Nanobody substitutions against a bacterial thymidine kinase

The target is thymidine kinase from Plebeiobacterium sediminum, possibly a single domain of the protein. The site spans strands, their adjoining loops and the end of a helix.

Target sequence: MRVLALYGEPNIGKTTSLLLLYKKLLASGFVQVMGYYKRFSNGDIIDVLEKEGVLIGIVTLGDYVKGIKSLKYYLKKLKDAGCLKAVCAASKTTNKIQPLDHIKYYTYHLIIPKTIEIRKSKQLVINTNDANLIFNMI

Starting nanobody (VHH), 118 residues: EVQLVESGGGLVQPGGSLRLSCAASDYTGNPPYQGWYRQAPGKGREFVAAISRSGRTYYADSVKGRFTISRDNSKNTVYLQMNSLRAEDTAVYYCAALYRGGGAVLYWGQGTQVTVSS

Co-folded model of the target and the binder:
Amino acid sequence: MRVLALYGEPNIGKTTSLLLLYKKLLASGFVQVMGYYKRFSNGDIIDVLEKEGVLIGIVTLGDYVKGIKSLKYYLKKLKDAGCLKAVCAASKTTNKIQPLDHIKYYTYHLIIPKTIEIRKSKQLVINTNDANLIFNMI
Amino acid sequence: EVQLVESGGGLVQPGGSLRLSCAASDYTGNPPYQGWYRQAPGKGREFVAAISRSGRTYYADSVKGRFTISRDNSKNTVYLQMNSLRAEDTAVYYCAALYRGGGAVLYWGQGTQVTVSS
């Protein structure tokens, strides 16, 4: 499974960009594979999408979720589901083990730096551009 | 209603070979996704191999180079050729096919046991 990770500090628009990507995938003819969708209480999602016999996983979580479930756990779920590719976030954290360490476990991976935009009026365009970049790499 | 029936499972020694078959009944189309999954005792079901409608194949890293998925559209049958079998390959093997309606749904066979043992 090839992993594409949108990387950066917490709260810089990674989840927003990945949710824009998710909508773009659905609009481009990807369809949900039933039984994989979950929305977390913080607004992050996991799903499996299909187009032309290719399964693609998305998980917008970028770090450990409180409790027993983590980015590592959900990437394994996507791998076991038969996803050829997965897209995730990866947040810098203060934890000893960084989310990037789990992504580097996958032999084929890409780390895509999140574009940072502090001007609120420009954030939608910048987040959409990051989503489009990842969409073109799928 | 589509039914998927696996066959070809059994007991084999390490280094041996098996060929699994998955026949579809009442099927009148070419599904975009057909795959093999396995479940070892006390573990979750995991992906093994898949073939697309166009014939594109892909494999779990643990089986790449040892297993080959293929399809015979004239027989509505998908095969898994398993070579160089290891004890770790011991599992119930399930075939799956994806059908579209209001969403994409994976249909599952009942499974066939593969046991690799000295």
């Amino acid at each position: 499974m090839r992993v594409l990770a949108l990387y950066g500090e917490p709260n810089i628009g990674k989840t927003t960009s990945l949710l824009l990507l998710y909508k773009k995938l659905l609009a481009s003819g990807f369809v949900q594979v039933m039984g994989y969708y979950k929305r977390f209480s913080n607004g992050d999602i996991i799903d499996v999408l299909e187009k032309e016999g290719v399964l693609i996983g998305i998980v917008t979580l970028g770090d450990y979720v409180k409790g027993i479930k983590s980015l590592k756990y959900y990437l394994k779920k996507l791998k076991d589901a038969g996803c050829l590719k997965a897209v995730c976030a990866a947040s810098k954290t203060t934890n000893k083990i960084q989310p990037l360490d789990h992504i580097k476990y996958y032999t084929y991976h890409l780390i895509i730096p999140k574009t940072i935009e502090i001007r609120k009026s420009k954030q939608l365009v910048i987040n959409t551009n990051d989503a489009n970049l990842i969409f073109n790499m799928i | 209603e589509v039914q998927l029936v696996e066959s070809g499972g059994g007991l084999v020694q390490p280094g041996g070979s098996l060929r699994l078959s998955c026949a579809a009944s009442d099927y009148t189309g070419n599904p975009p996704y057909q795959g093999w999954y396995r479940q070892a005792p006390g573990k979750g079901r995991e992906f093994v191999a898949a073939i697309s409608r166009s014939g594109r194949t892909y494999y779990a890293d643990s089986v790449k180079g040892r297993f080959t998925i293929s399809r015979d559209n004239s027989k509505n049958t998908v095969y898994l050729q398993m070579n160089s079998l290891r004890a770790e390959d011991t599992a119930v093997y399930y075939c799956a096919a994806l059908y579209r309606g209001g969403g994409a749904v994976l249909y599952w066979g009942q499974g066939t046991q593969v046991t690799v043992s000295s």

Numbering runs sequentially along each chain and follows no antibody scheme. None of these binders has been made or tested, and all structures and binding effects are predictions.

At the start, the binder's CDR3 lies along target Q32 to M34 and reaches E50. CDR1 and CDR2 meet target G53, L55 and L84, while framework residues Y37, E46 and F47 meet target D80 to G82. All substitutions are in the binder. Each mutant is compared with the parent sequence, meaning the best design so far.

1. Binder Y58 in CDR2 rests on target L84, and A104 in CDR3 forms backbone hydrogen bonds with target Q32 and M34. Are Y58D and A104Y together expected to increase affinity? Result: No; a large decrease is expected. The mutant has no reliable pose. Aspartate probably suits the hydrophobic leucine poorly, and tyrosine may crowd the paired backbones, but their effects cannot be separated.

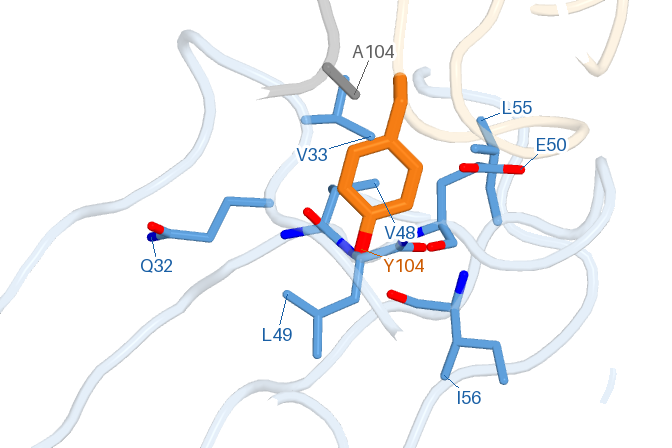
A104Y near target Q32, V33, E50 and L55, with the old side chain gray, the new one orange and target residues blue. Here and below, any dashes link polar atoms that lie close in one sampled model; a bond that most other predictions lack is treated as absent in the text.

2. Binder G103 only grazes target Q32 and M34, the residues whose backbone A104 bonds to. Weaker or stronger: the binder with G103F and A104Y? Result: Much weaker, by prediction, with no dependable binding position. Both mutants so far contain A104Y, which makes bulk at 104 a suspect, though it is not tested alone.

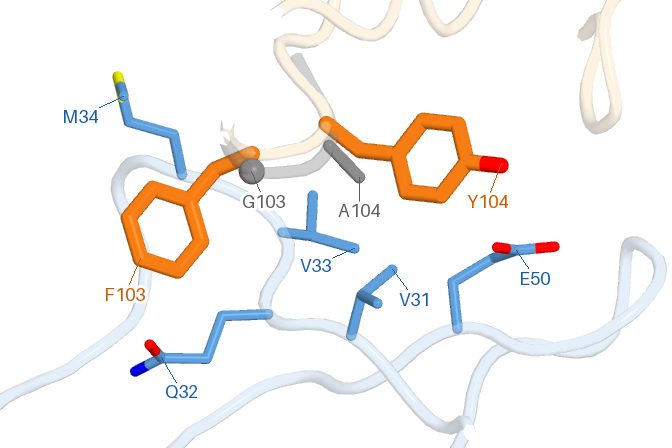
G103F and A104Y with target Q32, V33 and M34.

3. In CDR2, binder S52 lies against target G53, and Y58 against target L84. Suppose we introduce S52T and Y58F: what happens to binding? Result: Predicted binding falls sharply, and the placement of the binder becomes uncertain. The substitutions merely add a methyl group and remove a hydroxyl, and the known contacts do not explain so large a loss.

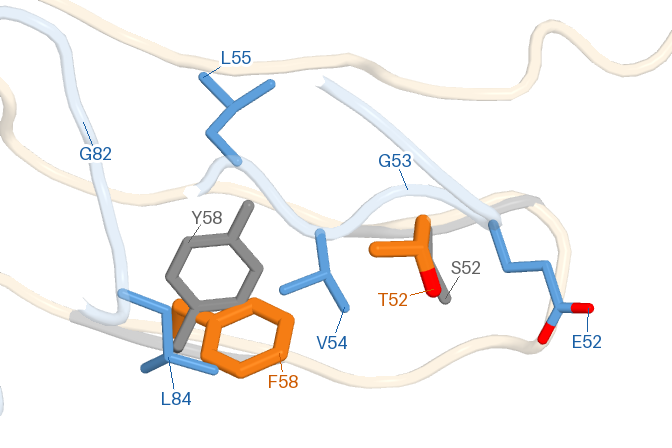
S52T and Y58F with target G53, L55 and L84.

4. Binder P32 in CDR1 brushes target E50, E52 and G53, while Y58 contacts target L84. Are P32K and Y58V expected to raise affinity? Result: No; a steep drop is expected. No convincing complex emerges. Valine may be too short to replace the ring on L84, and any attraction between lysine and the glutamates does not appear to rescue the pair.

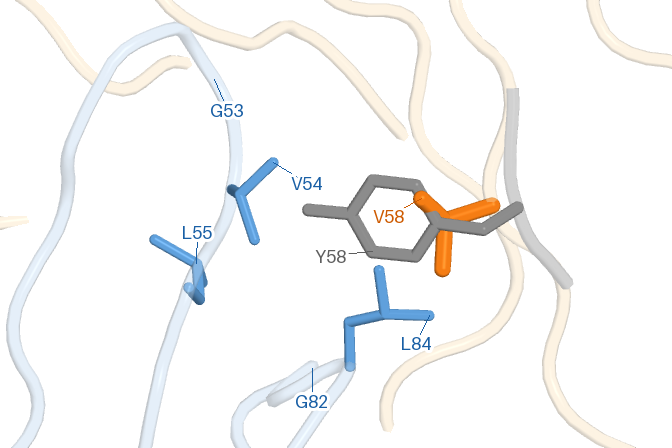
Y58V with target G53, L55 and L84.

5. Binder L98 presses against target E50, and binder R100 forms a salt bridge with it. Weaker or stronger: the binder with L98Y and R100K? Result: Far weaker in the prediction, which offers no reliable pose. Lysine keeps the charge but has fewer hydrogen-bonding options than arginine, and tyrosine needs more room than leucine. Either could disturb the fit around E50.

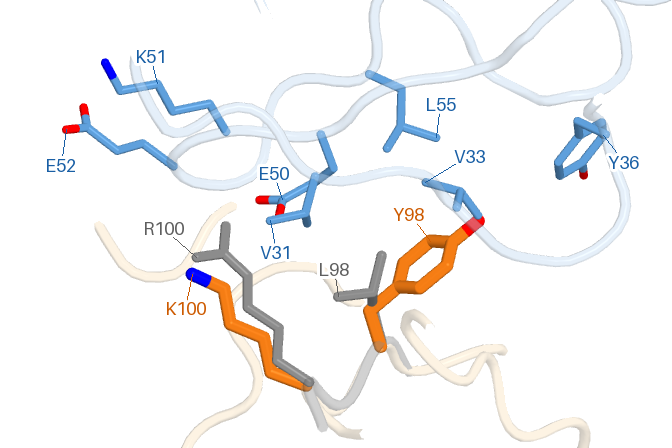
L98Y and R100K with target V33, E50 and L55.

6. Binder V105 in CDR3 sits against target M34. What happens to binding if we introduce V105K? Result: Predicted binding decreases greatly, and the binder has no well-defined position. This substitution alone causes the loss in this parent sequence, but the contacts do not reveal why.

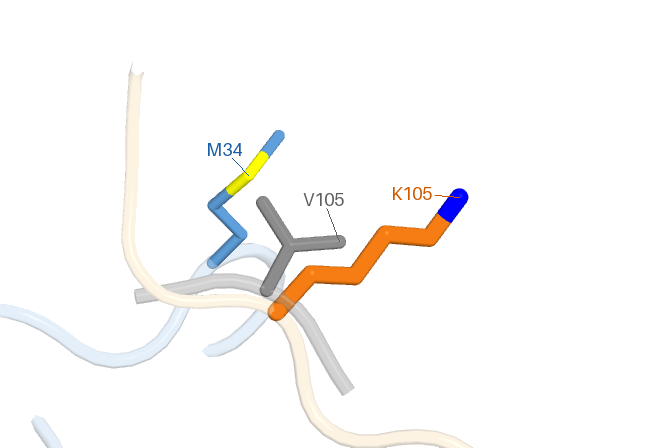
V105K beside target M34.

7. Binder L98 and R100 meet target E50 through packing and a salt bridge, respectively. Are L98M and R100L expected to increase affinity? Result: No; a large decrease is expected, with no trustworthy pose. Leucine cannot form a salt bridge, so leaving E50 without its partner is a plausible cause, although L98M may contribute.

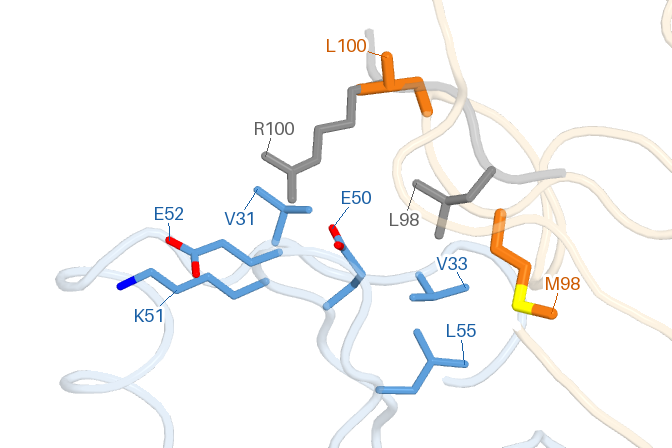
L98M and R100L with target V33, E50 and L55.

8. Binder S52 contacts target G53. Weaker or stronger: the binder with S52T alone? Result: Stronger, as predicted here, and this mutant becomes the parent sequence. T52 still lies on G53, and binder R100 gains a hydrogen bond to the backbone of target E50. The extra methyl may fit more snugly against a glycine, which has no side chain in the way. The loss in mutant 3 now points to Y58F, alone or in combination.

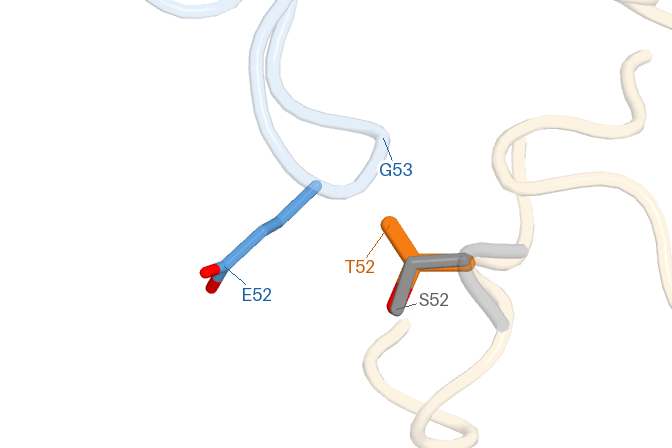
S52T with target E52 and G53.

9. Binder Y58 rests on target L84, while A104 bonds to the backbone of target Q32 and M34 and now also contacts V33. Suppose we introduce Y58K and A104P: what happens to binding? Result: Predicted binding drops steeply, leaving no credible pose. Proline lacks a backbone NH and would probably disrupt the pairing, while lysine removes the ring from L84.

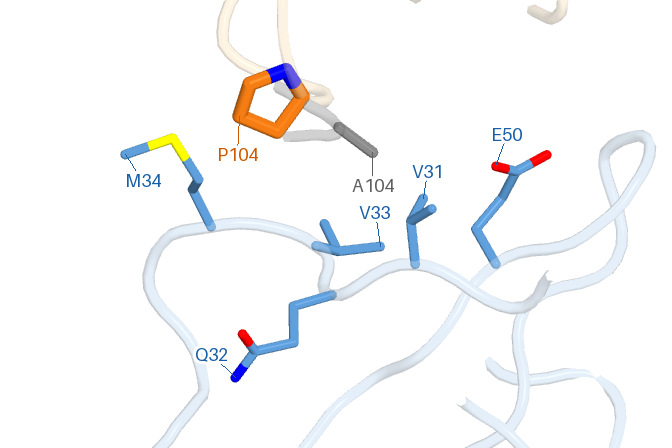
A104P with target Q32, V33 and M34.

10. Binder Y33 in CDR1 lies across target G53 and L55, and Y58 meets target L84. Are Y33I and Y58T expected to improve affinity? Result: No; a major loss is expected, and the binder cannot be placed with confidence. Both replacements are short, branched side chains that may fail to reach the surfaces the tyrosines cover.

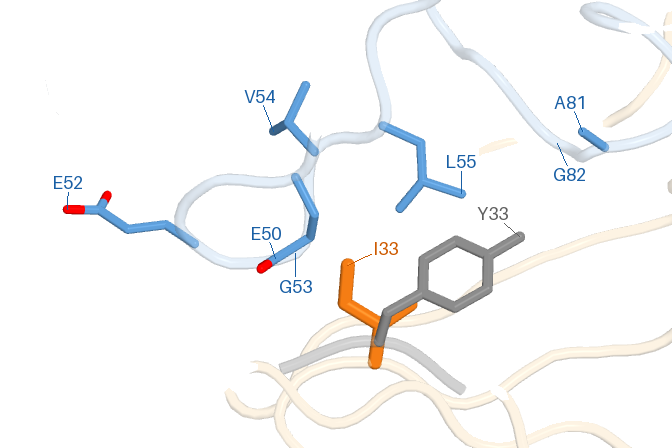
Y33I with target G53, L55 and G82.

11. Binder G103 makes only slight contact with target Q32, and V105 sits against target M34. Weaker or stronger: the binder with G103Y and V105K? Result: Stronger, by prediction, and both substitutions join T52 in the parent sequence. Y103 packs against Q32 and M34, K105 keeps the M34 contact, and binder R100 gains a hydrogen bond to the backbone of target G29. The ring plausibly adds buried surface, while lysine's hydrocarbon stem can lie along methionine. Since V105K is unfavorable in mutant 6, its effect seems to depend on Y103, T52 or both.

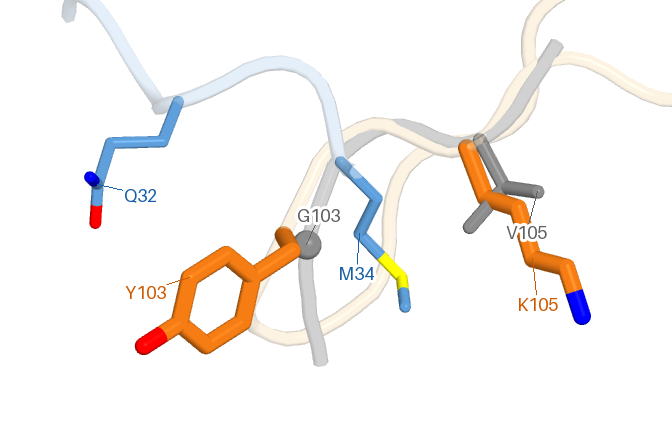
G103Y and V105K with target Q32 and M34.

12. Binder P32 skims target E50, E52 and G53, and T52 lies on G53. What happens to binding if we introduce P32L and T52S? Result: Predicted binding decreases markedly. L32 packs against E50, but S52 has no consistent target contact, and binder L106 loses its contact with target V33. Undoing the favorable threonine probably contributes, and leucine offers the glutamate no polar partner.

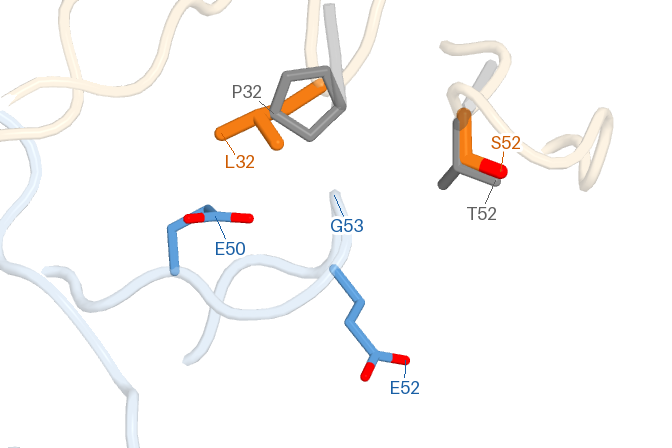
P32L and T52S with target E50, E52 and G53.

13. Binder L98 presses against target E50. Is L98I expected to increase affinity? Result: No; a decrease is expected. I98 still contacts E50, but binder R100 loses its hydrogen bond to the backbone of target G29. Moving the branch point closer to the backbone may shift CDR3 enough to break that bond.

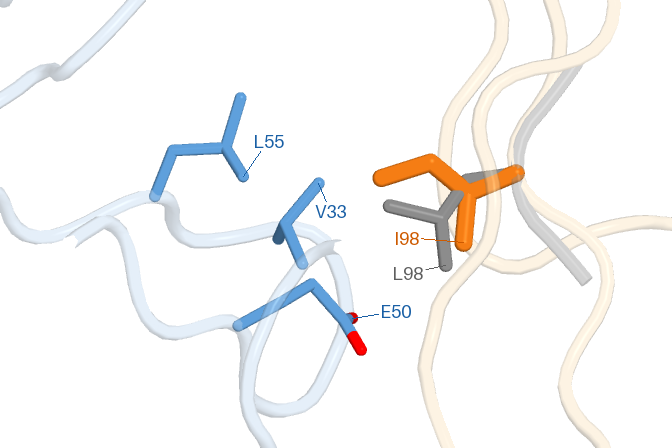
L98I with target V33, E50 and L55.

14. Binder P32 lightly touches target E50, E52 and G53, and L106 in CDR3 rests on target V33. Weaker or stronger: the binder with P32T and L106M? Result: Much weaker in the prediction. The binder adopts a different pose, in which T32 has no lasting target contact. M106 meets V33 and E50 and forms a backbone hydrogen bond with G53. These contacts belong to a rearranged interface that apparently fits less well.

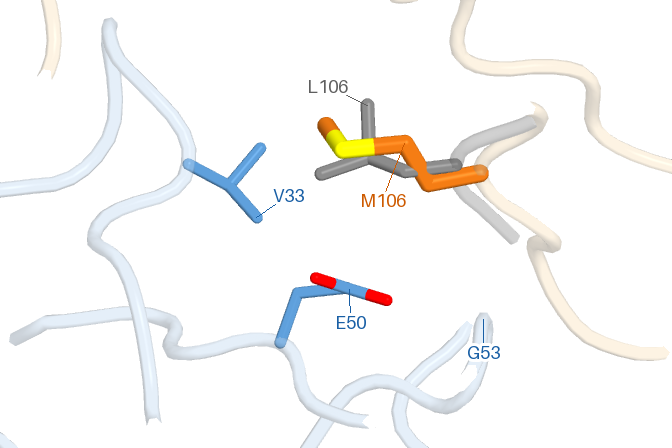
L106M with target V33, E50 and G53.

15. Binder P32 sits just within reach of target E50, E52 and G53, and G102 in CDR3 grazes target V31. Suppose we introduce P32E and G102V: what happens to binding? Result: Predicted binding falls greatly, with no reliable pose. A glutamate at 32 would probably be repelled by the two target glutamates, though valine may also constrain CDR3.

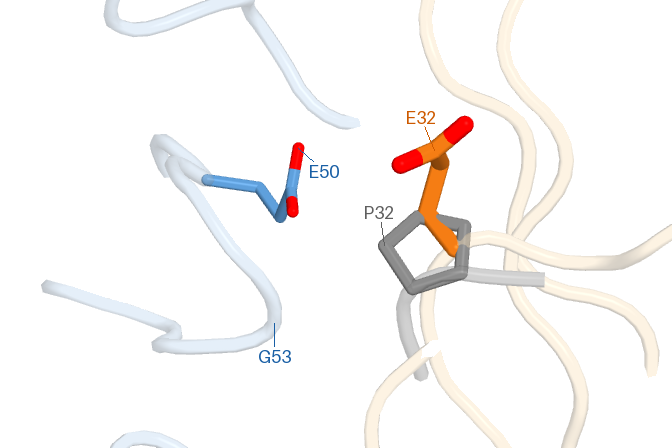
P32E with target E50 and G53.

16. Binder P32 has marginal contacts with target E50, E52 and G53, while Y33 covers G53 and L55. Are P32S and Y33R expected to increase affinity? Result: Yes, an increase is expected, and both enter the parent sequence. S32 hydrogen-bonds to E50. R33 retains the packing on G53 and L55 and adds hydrogen bonds to the backbone of target G53 and G82. Binder A104 gains contact with E50, while L106 leaves target V33. Both new side chains seem to supply donors for nearby target oxygens, but neither can be credited alone.

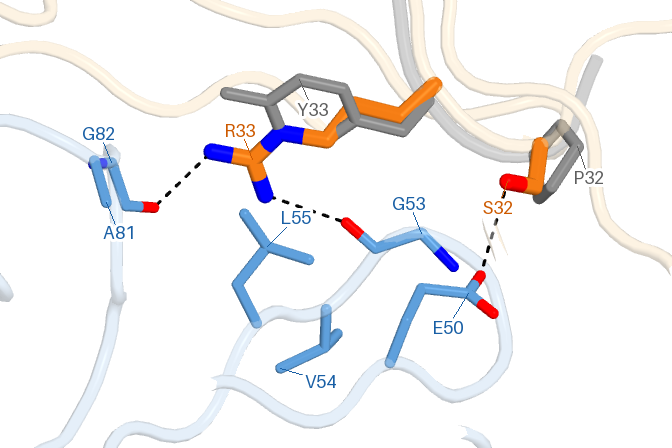
P32S and Y33R with target E50, G53, L55 and G82.

17. Binder Y58 rests on target L84, and Y103 on target M34. Weaker or stronger: the binder with Y58F and Y103R? Result: Far weaker, by prediction. The pose changes, putting F58 against target G35 and leaving R103 only brushing target G53, V54 and L84. Both original contacts are gone, suggesting that one or both tyrosines help orient the binder.

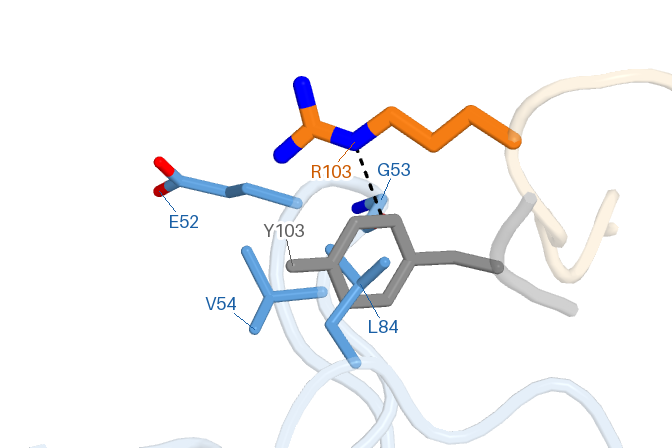
Y103R with target G53, V54 and L84.

18. Binder S32 hydrogen-bonds to target E50, and G102 just reaches target V31. What happens to binding if we introduce S32R and G102K? Result: Predicted binding stays about the same, so the parent sequence is kept. R32 packs against E50 and forms a salt bridge with it, while K102 still only grazes V31. The salt bridge may add little because it replaces a hydrogen bond and E50 already pairs with binder R100.

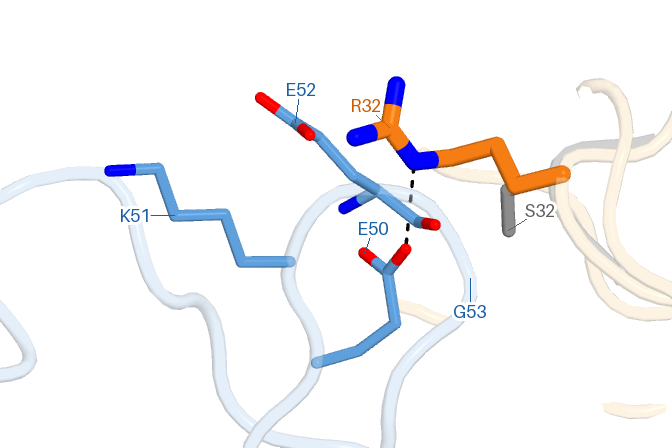
S32R with target E50, E52 and G53.

The best design is mutant 16, which carries P32S, Y33R, S52T, G103Y and V105K. Its interface is confidently modelled, and it is predicted to bind far better than the starting nanobody.

Final sequence: EVQLVESGGGLVQPGGSLRLSCAASDYTGNPSRQGWYRQAPGKGREFVAAITRSGRTYYADSVKGRFTISRDNSKNTVYLQMNSLRAEDTAVYYCAALYRGGYAKLYWGQGTQVTVSS

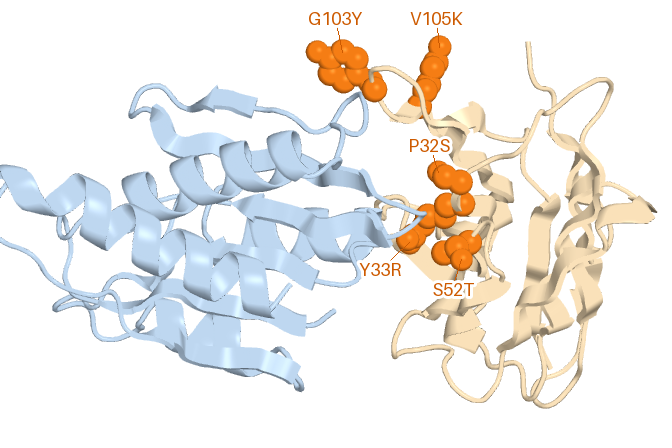
The whole final complex, with the target pale blue, the binder pale orange and side chains that differ from the start as orange spheres.

Around target E50, the predictions favor a hydrogen-bond donor at binder position 32 (serine, with arginine apparently comparable), leucine at 98 and arginine at 100, which also reaches target G29 and V31. Along target Q32 to M34, they favor alanine at 104 for close backbone pairing, flanked by Y103 and K105 as a pair against M34.

Near target G53, they favor threonine at binder position 52 and, together with S32, a long donor at 33: arginine, which packs against L55 and bonds to the backbone of both glycines, G53 and G82. Y58 stays on target L84, since every mutant replacing it fares much worse, although each has a second substitution. Framework Y37, E46 and F47 complete the interface at target D80 to G82 and are never varied, so the cost of the like charges on binder E46 and target D80 is unknown.

The predictions argue against L98I, and against V105K on the starting sequence. With less certainty, because the evidence comes from paired substitutions, they also disfavor tyrosine or proline at 104, an acid at 32, a short branched residue at 33 and the loss of arginine at 100.